# Shaping a minibinder against a Mesorhizobium toxin

Our target is a toxin from Mesorhizobium, possibly a single domain of it: MKRALRLRPAARKDIREIWDYTSRTWSRAKANEYVRMLTGSLNVVDVNPGLARPAGIGEAGLRKFVAGSHVLYFHIEPESIDVVRILHGSMDPKLHL

Our starting design is a minibinder of 63 residues: MRWREDLDPELLIELLLMFIEVRRNGGGYEEITEFARELSKEFPGYPVDEIEELLRELLAEEA

Here is the predicted structure of the unmutated complex.
């Protein structure tokens, strides 16, 4: 990954809540694998910024990328990716951004 | 990669974030040891050599 990765406190809390839910629903092993997939998708976006679509809401210039059942919301800067939130795809993002 | 059944989820998240940082910097053994020392202070149940092993396994799988 070429850019520095920055997670806002809310995004870090989102990851932990996703781990908790996945662990309770399926297993700790499934939760570990899923969270690894989520964080790994930020490297995919770093290598291929064009895969990140405009979010259309929230802070100006906010981008989004679908990973599994979640949507990552972030800014792409020349030297960093600033992850704002990680929300389940069924959530209304206007209520949480 | 096979994760320990009892792995602390906070440590998992930190490992994944630090793995990304190690890859970004071109990752050498020195960086792995420094990160492992830092995490071992935050997670007393995990000795430095155990954390180093987890980081090395992540790097080997992503080759």
């Amino acid at each position: 990954m070429k850019r520095a990765l920055r997670l806002r406190p809310a995004a870090r809390k989102d990851i932990r809540e996703i781990w908790d839910y996945t662990s309770r629903t399926w297993s700790r092993a499934k939760a570990n694998e899923y969270v690894r997939m989520l964080t790994g998708s930020l490297n995919v976006v770093d290598v291929n910024p064009g895969l990140a679509r405009p979010a259309g809401i929230g802070e100006a210039g906010l981008r989004k990328f679908v990973a599994g059942s979640h949507v990552l919301y972030f800014h792409i800067e020349p030297e960093s990716i600033d992850v704002v939130r990680i929300l389940h795809g069924s959530m209304d993002p206007k209520l949480h951004l | 990669m096979r994760w320990r059944e009892d792995l602390d989820p906070e440590l998992l998240i930190e490992l994944l974030l630090m793995f990304i940082e190690v890859r970004r910097n071109g990752g050498g053994y020195e960086e792995i040891t420094e990160f492992a020392r830092e995490l071992s202070k935050e997670f007393p149940g995990y000795p430095v050599d155990e954390i180093e092993e987890l980081l090395r396994e992540l790097l080997a799988e992503e080759a």

Let's look at the site. The target's N-terminal loop and strand, M1 to L7, offer backbone groups and hydrophobic side chains. Its helices add I15, W19, N32 and V35, along with the positive charges of R12, R16, R28 and R36. The binder lays helix 1 across this surface, while its opening loop meets target R28 and N32 and its helix 3 reaches target R36.

All the structures and binding effects here are computed predictions, not measurements. Each step mutates the current lead, meaning the best design so far, and its mutations carry forward only if the variant does better.

## Step 1: I20→H

We begin on helix 1, where binder I20 rests against target M1, L5 and T39. When introduced into this binder, I20→H is predicted to improve binding, and it becomes part of the current lead.

Of those partners, histidine keeps only L5. Binder L17 now reaches target L5 too, while binder L16 lets go of target T39. Perhaps a more polar residue suits this spot and lets the helix settle differently.

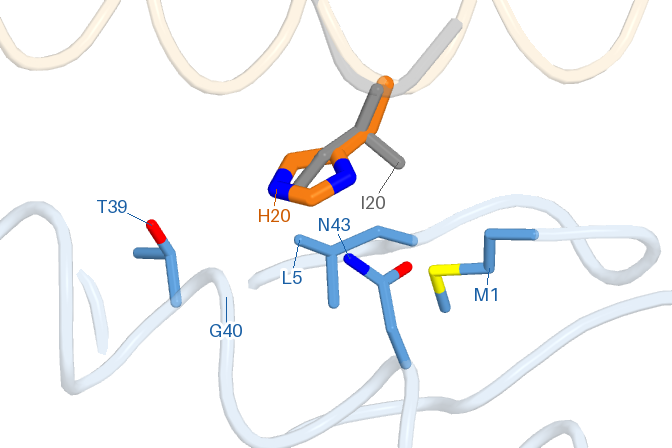
I20→H beside target M1, L5, T39 and N43, with the old side chain gray, the new one orange and the target's residues blue. Each close-up shows one of several predicted models, with close polar atoms joined by dashes; the discussion ignores those that don't recur across predictions.

## Step 2: R24→E

One turn along, binder R24 lies against target K2, R3 and A4. In this model, R24→E appears to leave the binder far worse at binding.

The glutamate hydrogen-bonds to the backbone of target K2 and R3, and binder H20 gains a hydrogen bond to target N43. But the new negative charge sits near target D46, so repulsion may add to the cost of losing the arginine.

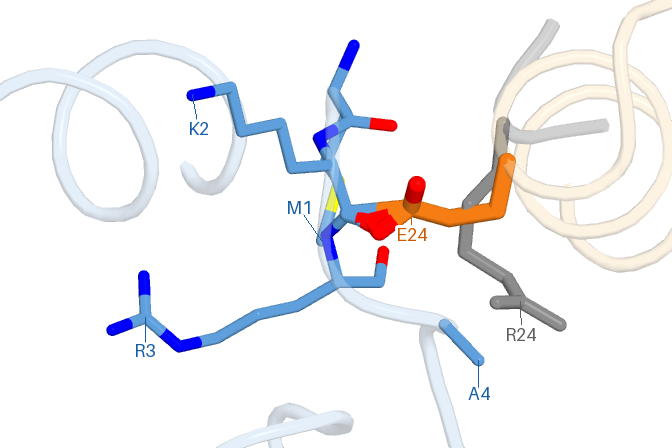
R24→E with target M1, K2, R3 and A4.

## Step 3: R4→D, E10→A and R24→L

Binder R4 grazes target N32, binder E10 forms a salt bridge with target R16, and binder R24 covers target K2 to A4. The variant with R4→D, E10→A and R24→L is expected to lose a great deal of affinity.

The aspartate makes only faint contact, the alanine gives up the salt bridge, and the leucine holds just target K2. Either loss could matter, and we can't divide the blame.

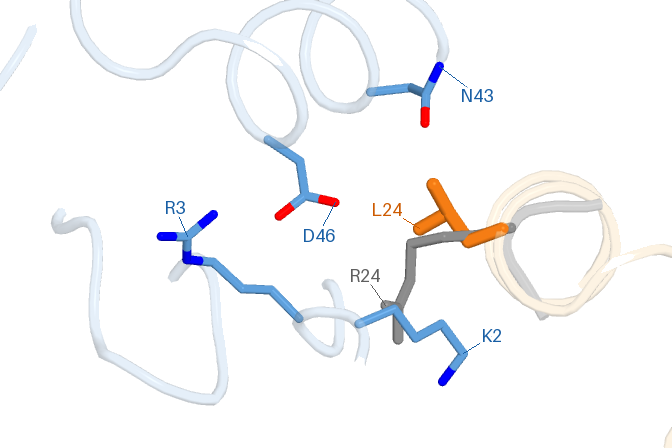
R24→L near target K2, R3, N43 and D46, with the old binder laid onto the new pose.

## Step 4: L58→I

Over on helix 3, binder L58 leans on target R36. The prediction to note for L58→I is that it weakens affinity, so leucine stays.

Isoleucine only brushes that arginine. It branches closer to the backbone than leucine does, which may spoil the fit, at least in this version of the binder.

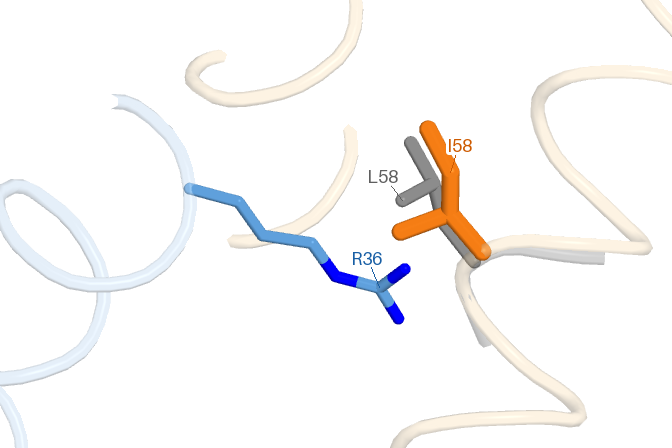
L58→I next to target R36.

## Step 5: D6→V and L7→P

In the binder's opening loop, D6 skims target R28, and binder L7 makes a backbone hydrogen bond to it. With D6→V and L7→P in place, predicted binding rises sharply, and both join the current lead.

The proline sits against target R28, and the valine makes a backbone hydrogen bond to target N32. Binder W3 gains its own backbone bond to N32 and contacts with target E33 and R36, although binder E5 loses its bond to target R28 and binder I13 leaves target R16. Proline and valine both restrict the backbone, so together they may hold the loop in a shape that fits.

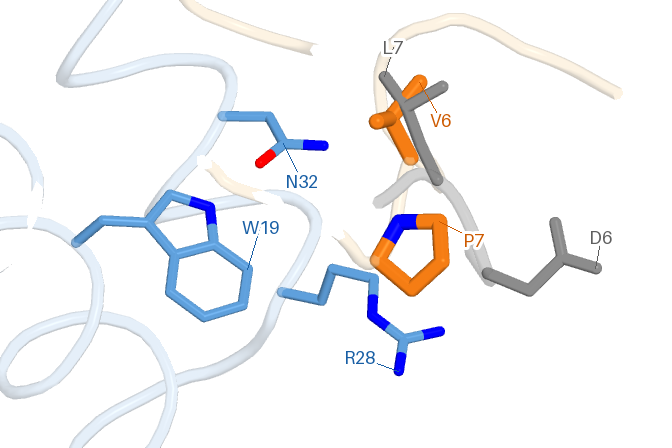
L7→P and D6→V with target W19, R28 and N32.

## Step 6: H20→S and E62→D

Binder H20 touches target L5, and binder E62 pairs with the charge of target R36. Relative to the current lead, H20→S with E62→D makes the modelled interaction neither stronger nor weaker, and we keep neither.

Both shorter side chains hardly reach the target. That suggests the histidine ring and this salt bridge are dispensable, unless opposing effects cancel.

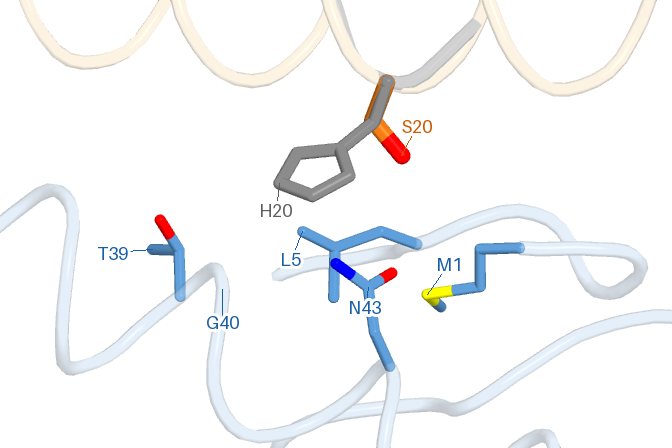
H20→S among target M1, L5, T39 and N43.

## Step 7: L16→S, E61→L and E62→F

Binder L16 nestles against target V35 and R36, and binder E61 and E62 both form salt bridges with that arginine. Introduced together, L16→S, E61→L and E62→F are predicted to impair binding.

The serine merely grazes target T39, the new leucine finds no steady partner, and the phenylalanine lies against target R36. That contact probably can't repay the loss of both the L16 packing and the charge pairing.

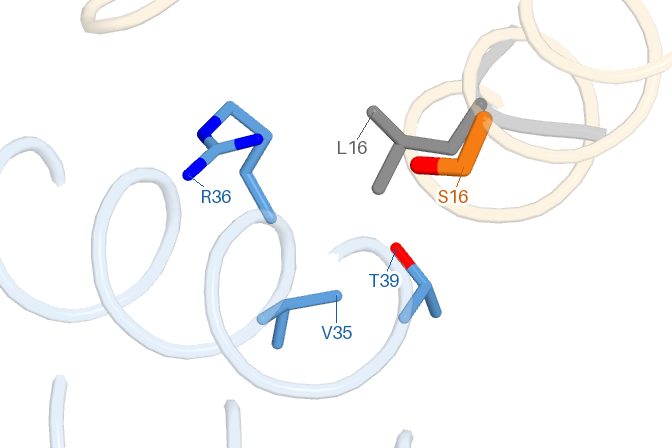
L16→S facing target V35, R36 and T39.

## Step 8: E5→R

Binder E5 now makes only glancing contact with target R28 and N32. In this model, E5→R appears to leave the binder much worse at binding.

The arginine has no lasting contact, and binder W3 loses its hold on target N32 and E33. A plausible reading is that reversing the charge near an arginine-rich surface unsettles the loop. A residue can matter while touching very little.

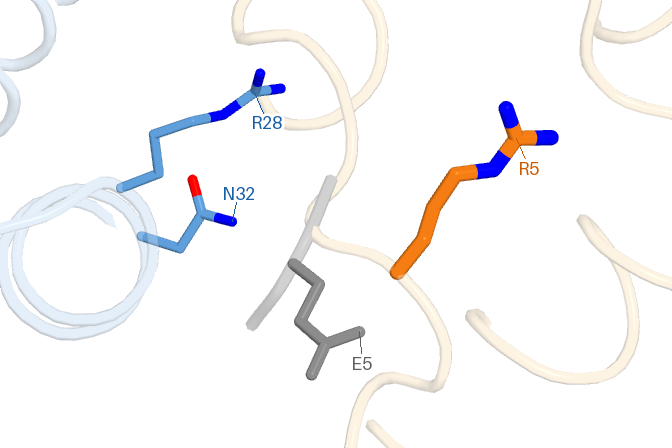
E5→R near target R28 and N32.

## Step 9: L16→W, H20→L and R24→Q

Along helix 1, binder L16 meets target V35 and R36, binder H20 meets target L5, and binder R24 spans target M1 to A4. The variant with L16→W, H20→L and R24→Q is expected to lose affinity heavily.

The new contacts look respectable: tryptophan hydrogen-bonds to target T39, leucine touches target M1 and L5, and glutamine bonds to the backbone of target K2. Yet binder L17 loses target L7, and binder L58 loses target R36. The bulky ring may displace its neighbors, while glutamine covers less surface than arginine.

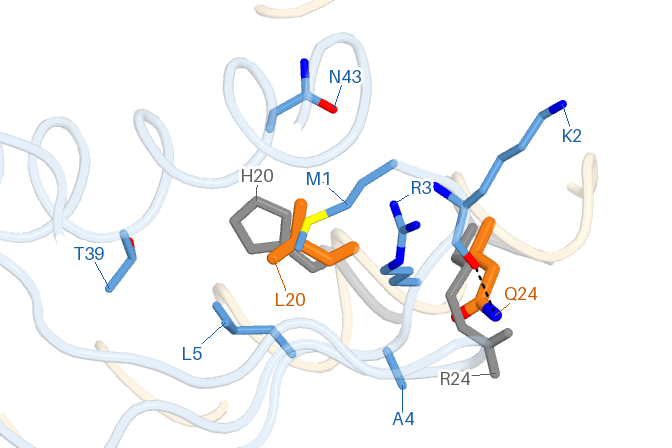
R24→Q and H20→L with target M1 to L5, T39 and N43.

## Step 10: W3→H and R24→W

Binder W3 engages target N32, E33 and R36, while binder R24 lies along the target's N-terminus. For W3→H with R24→W, note that computed affinity weakens drastically.

This variant can't be placed on the target with confidence, so we have no contacts to explain the result.

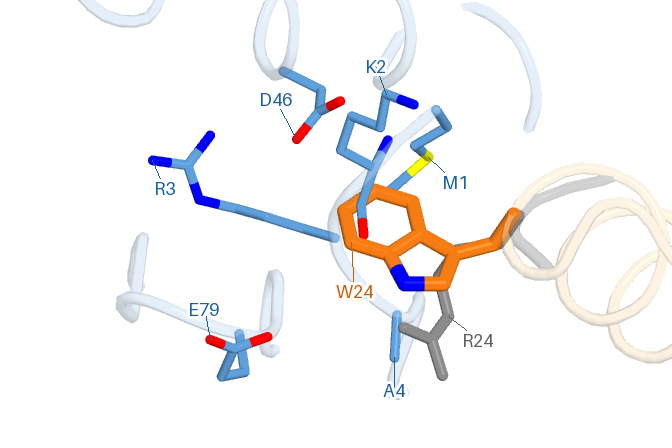
R24→W near target M1 to A4, D46 and E79, with the variant laid onto the earlier design's pose.

## Step 11: W3→V and E62→D

Again binder W3 starts against target N32, E33 and R36, and binder E62 bridges to that arginine. With W3→V and E62→D in place, predicted binding stays about level, and the current lead stands.

Valine loses the ring's packing but keeps the backbone hydrogen bond to target N32, and aspartate falls out of contact. So the backbone may be what counts at binder position 3, which points suspicion at R24→W in the previous step.

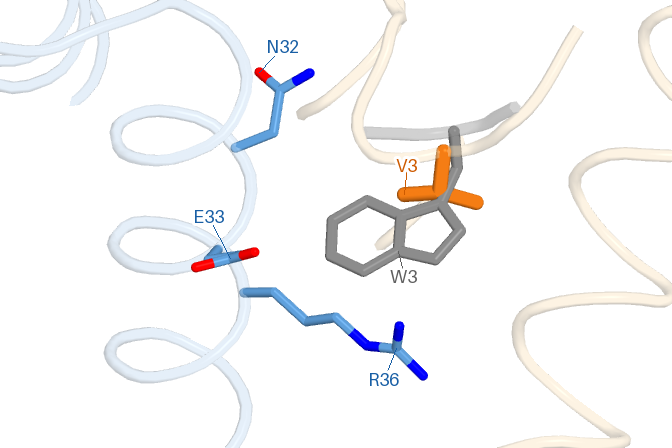
W3→V beside target N32, E33 and R36.

## Step 12: L17→A and E21→S

Binder L17 presses against target L5 and L7, and binder E21 just reaches target A4. Relative to the current lead, L17→A with E21→S makes the modelled interaction weaker.

Alanine retains only a trace of contact with target L5, and serine has no steady partner. Uncovering the leucines of the target's strand is the likelier cost, though neither mutation is tested alone.

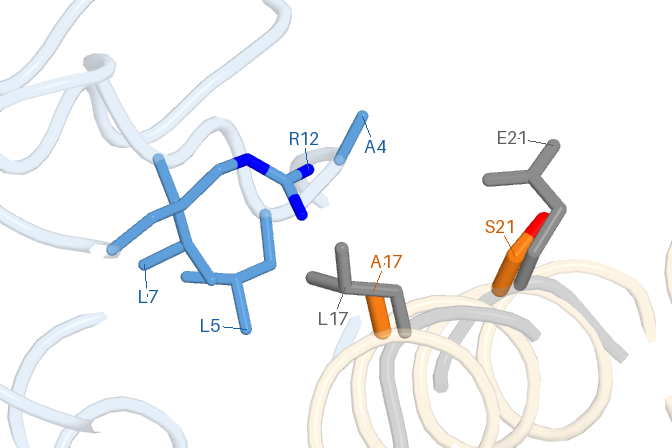
L17→A and E21→S with target A4, L5, L7 and R12.

## Step 13: I13→Y, F19→Y and L58→G

Binder I13 contacts target I15. Binder F19 skims target R36, which binder L58 holds through packing and a backbone hydrogen bond. When introduced into this binder, I13→Y, F19→Y and L58→G are predicted to impair binding severely.

Binder Y13 lies against target L7 and R12 instead, binder Y19 remains marginal, and glycine keeps only the backbone bond. Binder E10 also loses its packing against target R16. Crowding at position 13 and a helix loosened by glycine are both possible causes.

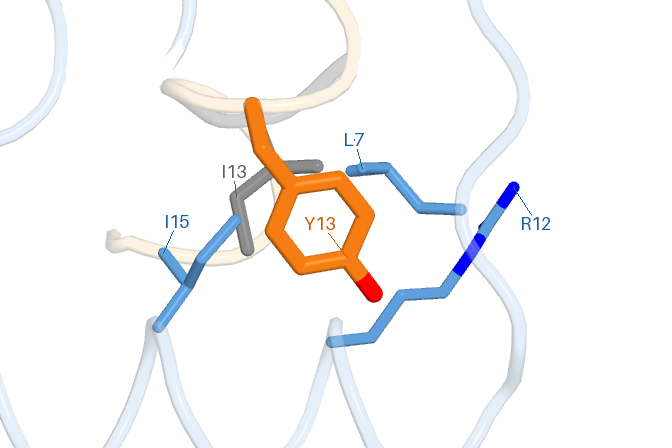
I13→Y among target L7, R12 and I15.

## Step 14: I13→V, M18→A and E42→R

Binder I13 rests on target I15, while binder M18, on helix 1, and E42, on helix 2, have no steady target contact. In this model, I13→V, M18→A and E42→R appear to leave the binder better at binding. All three enter the current lead.

Valine lightly touches target L7, R12 and I15, and the other two stay off the interface. The contacts don't explain this gain, and no single mutation can claim it.

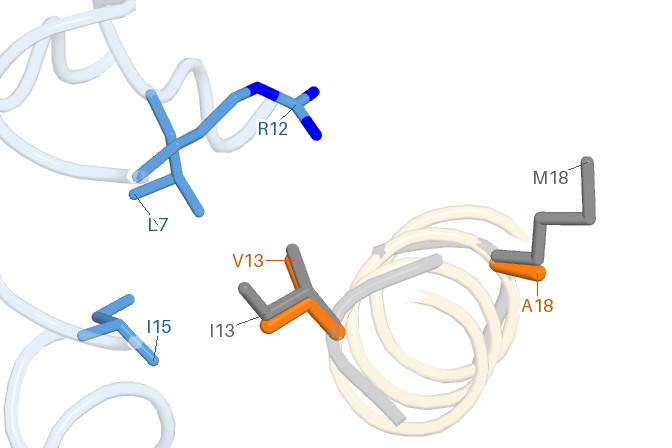
I13→V and M18→A with target L7, R12 and I15.

## Step 15: E38→L, R56→I and L58→I

Binder E38, on helix 2, and R56, on helix 3, lack stable target contacts, while binder L58 holds target R36. The variant with E38→L, R56→I and L58→I is expected to keep roughly the affinity of the current lead, and isn't adopted.

The first two remain out of contact, and binder I58 keeps the backbone bond without the packing. L58→I was costly alone, so its companions or the changed background may compensate.

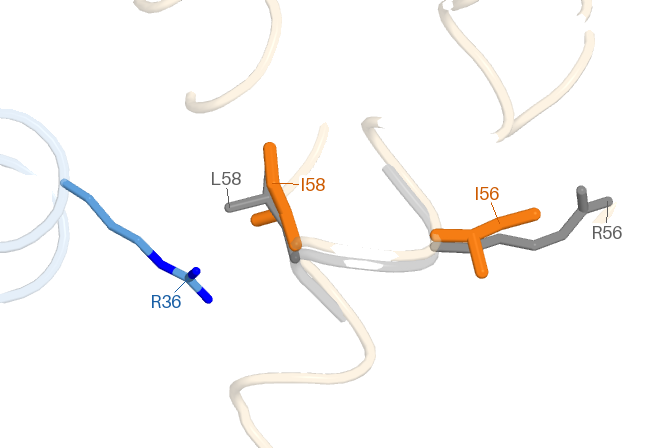
L58→I and R56→I with target R36.

## Step 16: R23→L, R24→Y and L58→W

Binder R23 grazes target N43, and binder L58 engages target R36. Binder R24 covers target K2 to A4 and hydrogen-bonds to the backbone of K2. For R23→L, R24→Y and L58→W, we note greatly weakened predicted affinity.

The leucine makes no steady contact. Tyrosine keeps target K2 and R3 but loses A4 and the hydrogen bond, and tryptophan touches target R36 without the backbone bond. Every variant that replaces binder R24 has fared far worse, suggesting that its reach and charge are hard to imitate.

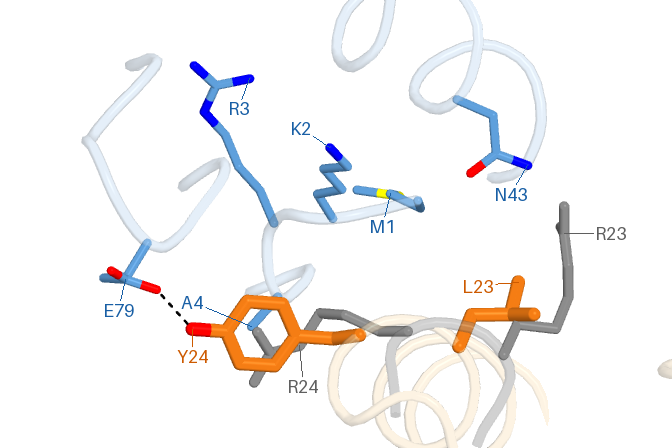
R24→Y and R23→L near target M1 to A4, N43 and E79.

## Step 17: E5→D, S40→N and L58→I

Binder E5 brushes target R28 and N32, binder S40 sits off the interface on helix 2, and binder L58 leans on target R36. With E5→D, S40→N and L58→I in place, computed binding stays about level, so the current lead is unchanged.

Aspartate keeps the same light contacts, asparagine has none, and isoleucine retains the backbone bond. Binder E62 loses its salt bridge to target R36 at no evident net cost. Set beside E5→R, this suggests that charge matters more than length at position 5.

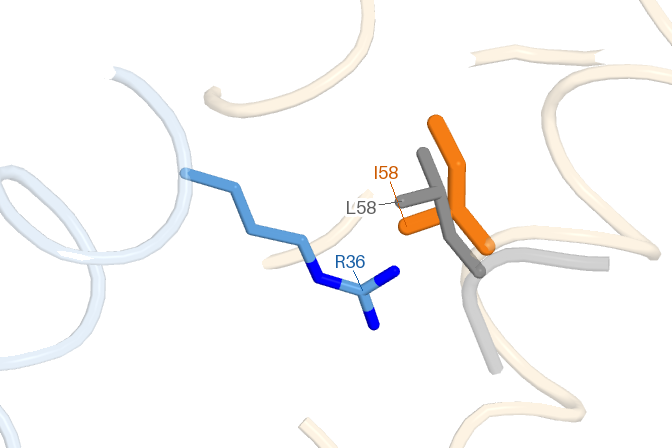
L58→I beside target R36.

## What this target wants from a binder

The best design comes from step 14 and carries D6→V, L7→P, I13→V, M18→A, I20→H and E42→R. It is predicted to bind far better than the start, with a confidently modelled interface.

Here is its sequence: MRWREVPDPELLVELLLAFHEVRRNGGGYEEITEFARELSKRFPGYPVDEIEELLRELLAEEA

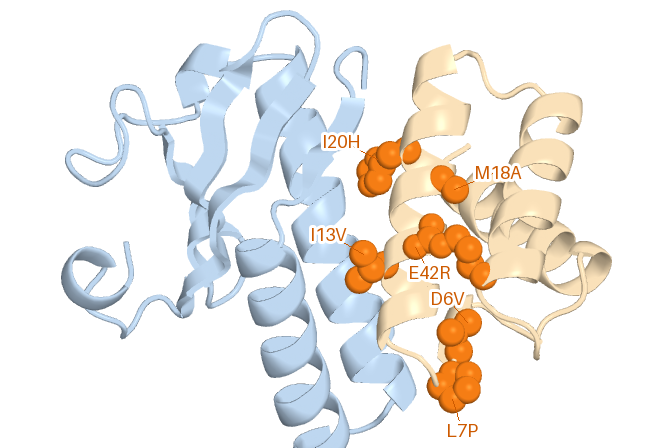
The whole final complex, with the target pale blue, the binder pale orange and the side chains that differ from the start as orange spheres.

The predictions favor a hydrophobic stripe on helix 1, with binder L12 and L16 against target V35, and binder L17 against target L5 and L7. Beside it, binder E10 and E14 pair with target R16 and R12. They favor a modest side chain such as valine at position 13, a polar one at 20 and, most consistently, arginine at 24, along the target's N-terminus.

In the binder's loop, they favor V6 and P7 together, an acidic residue at 5, and backbone hydrogen bonds to target N32. On helix 3, binder L58, E61 and E62 surround target R36, though the E62 salt bridge looks expendable.

They argue against replacing binder R24 or putting arginine at position 5. More tentatively, because these mutations came in groups, they disfavor shrinking binder L16 or L17, placing large aromatics at 13 or 16, and removing the negative charges at both 61 and 62.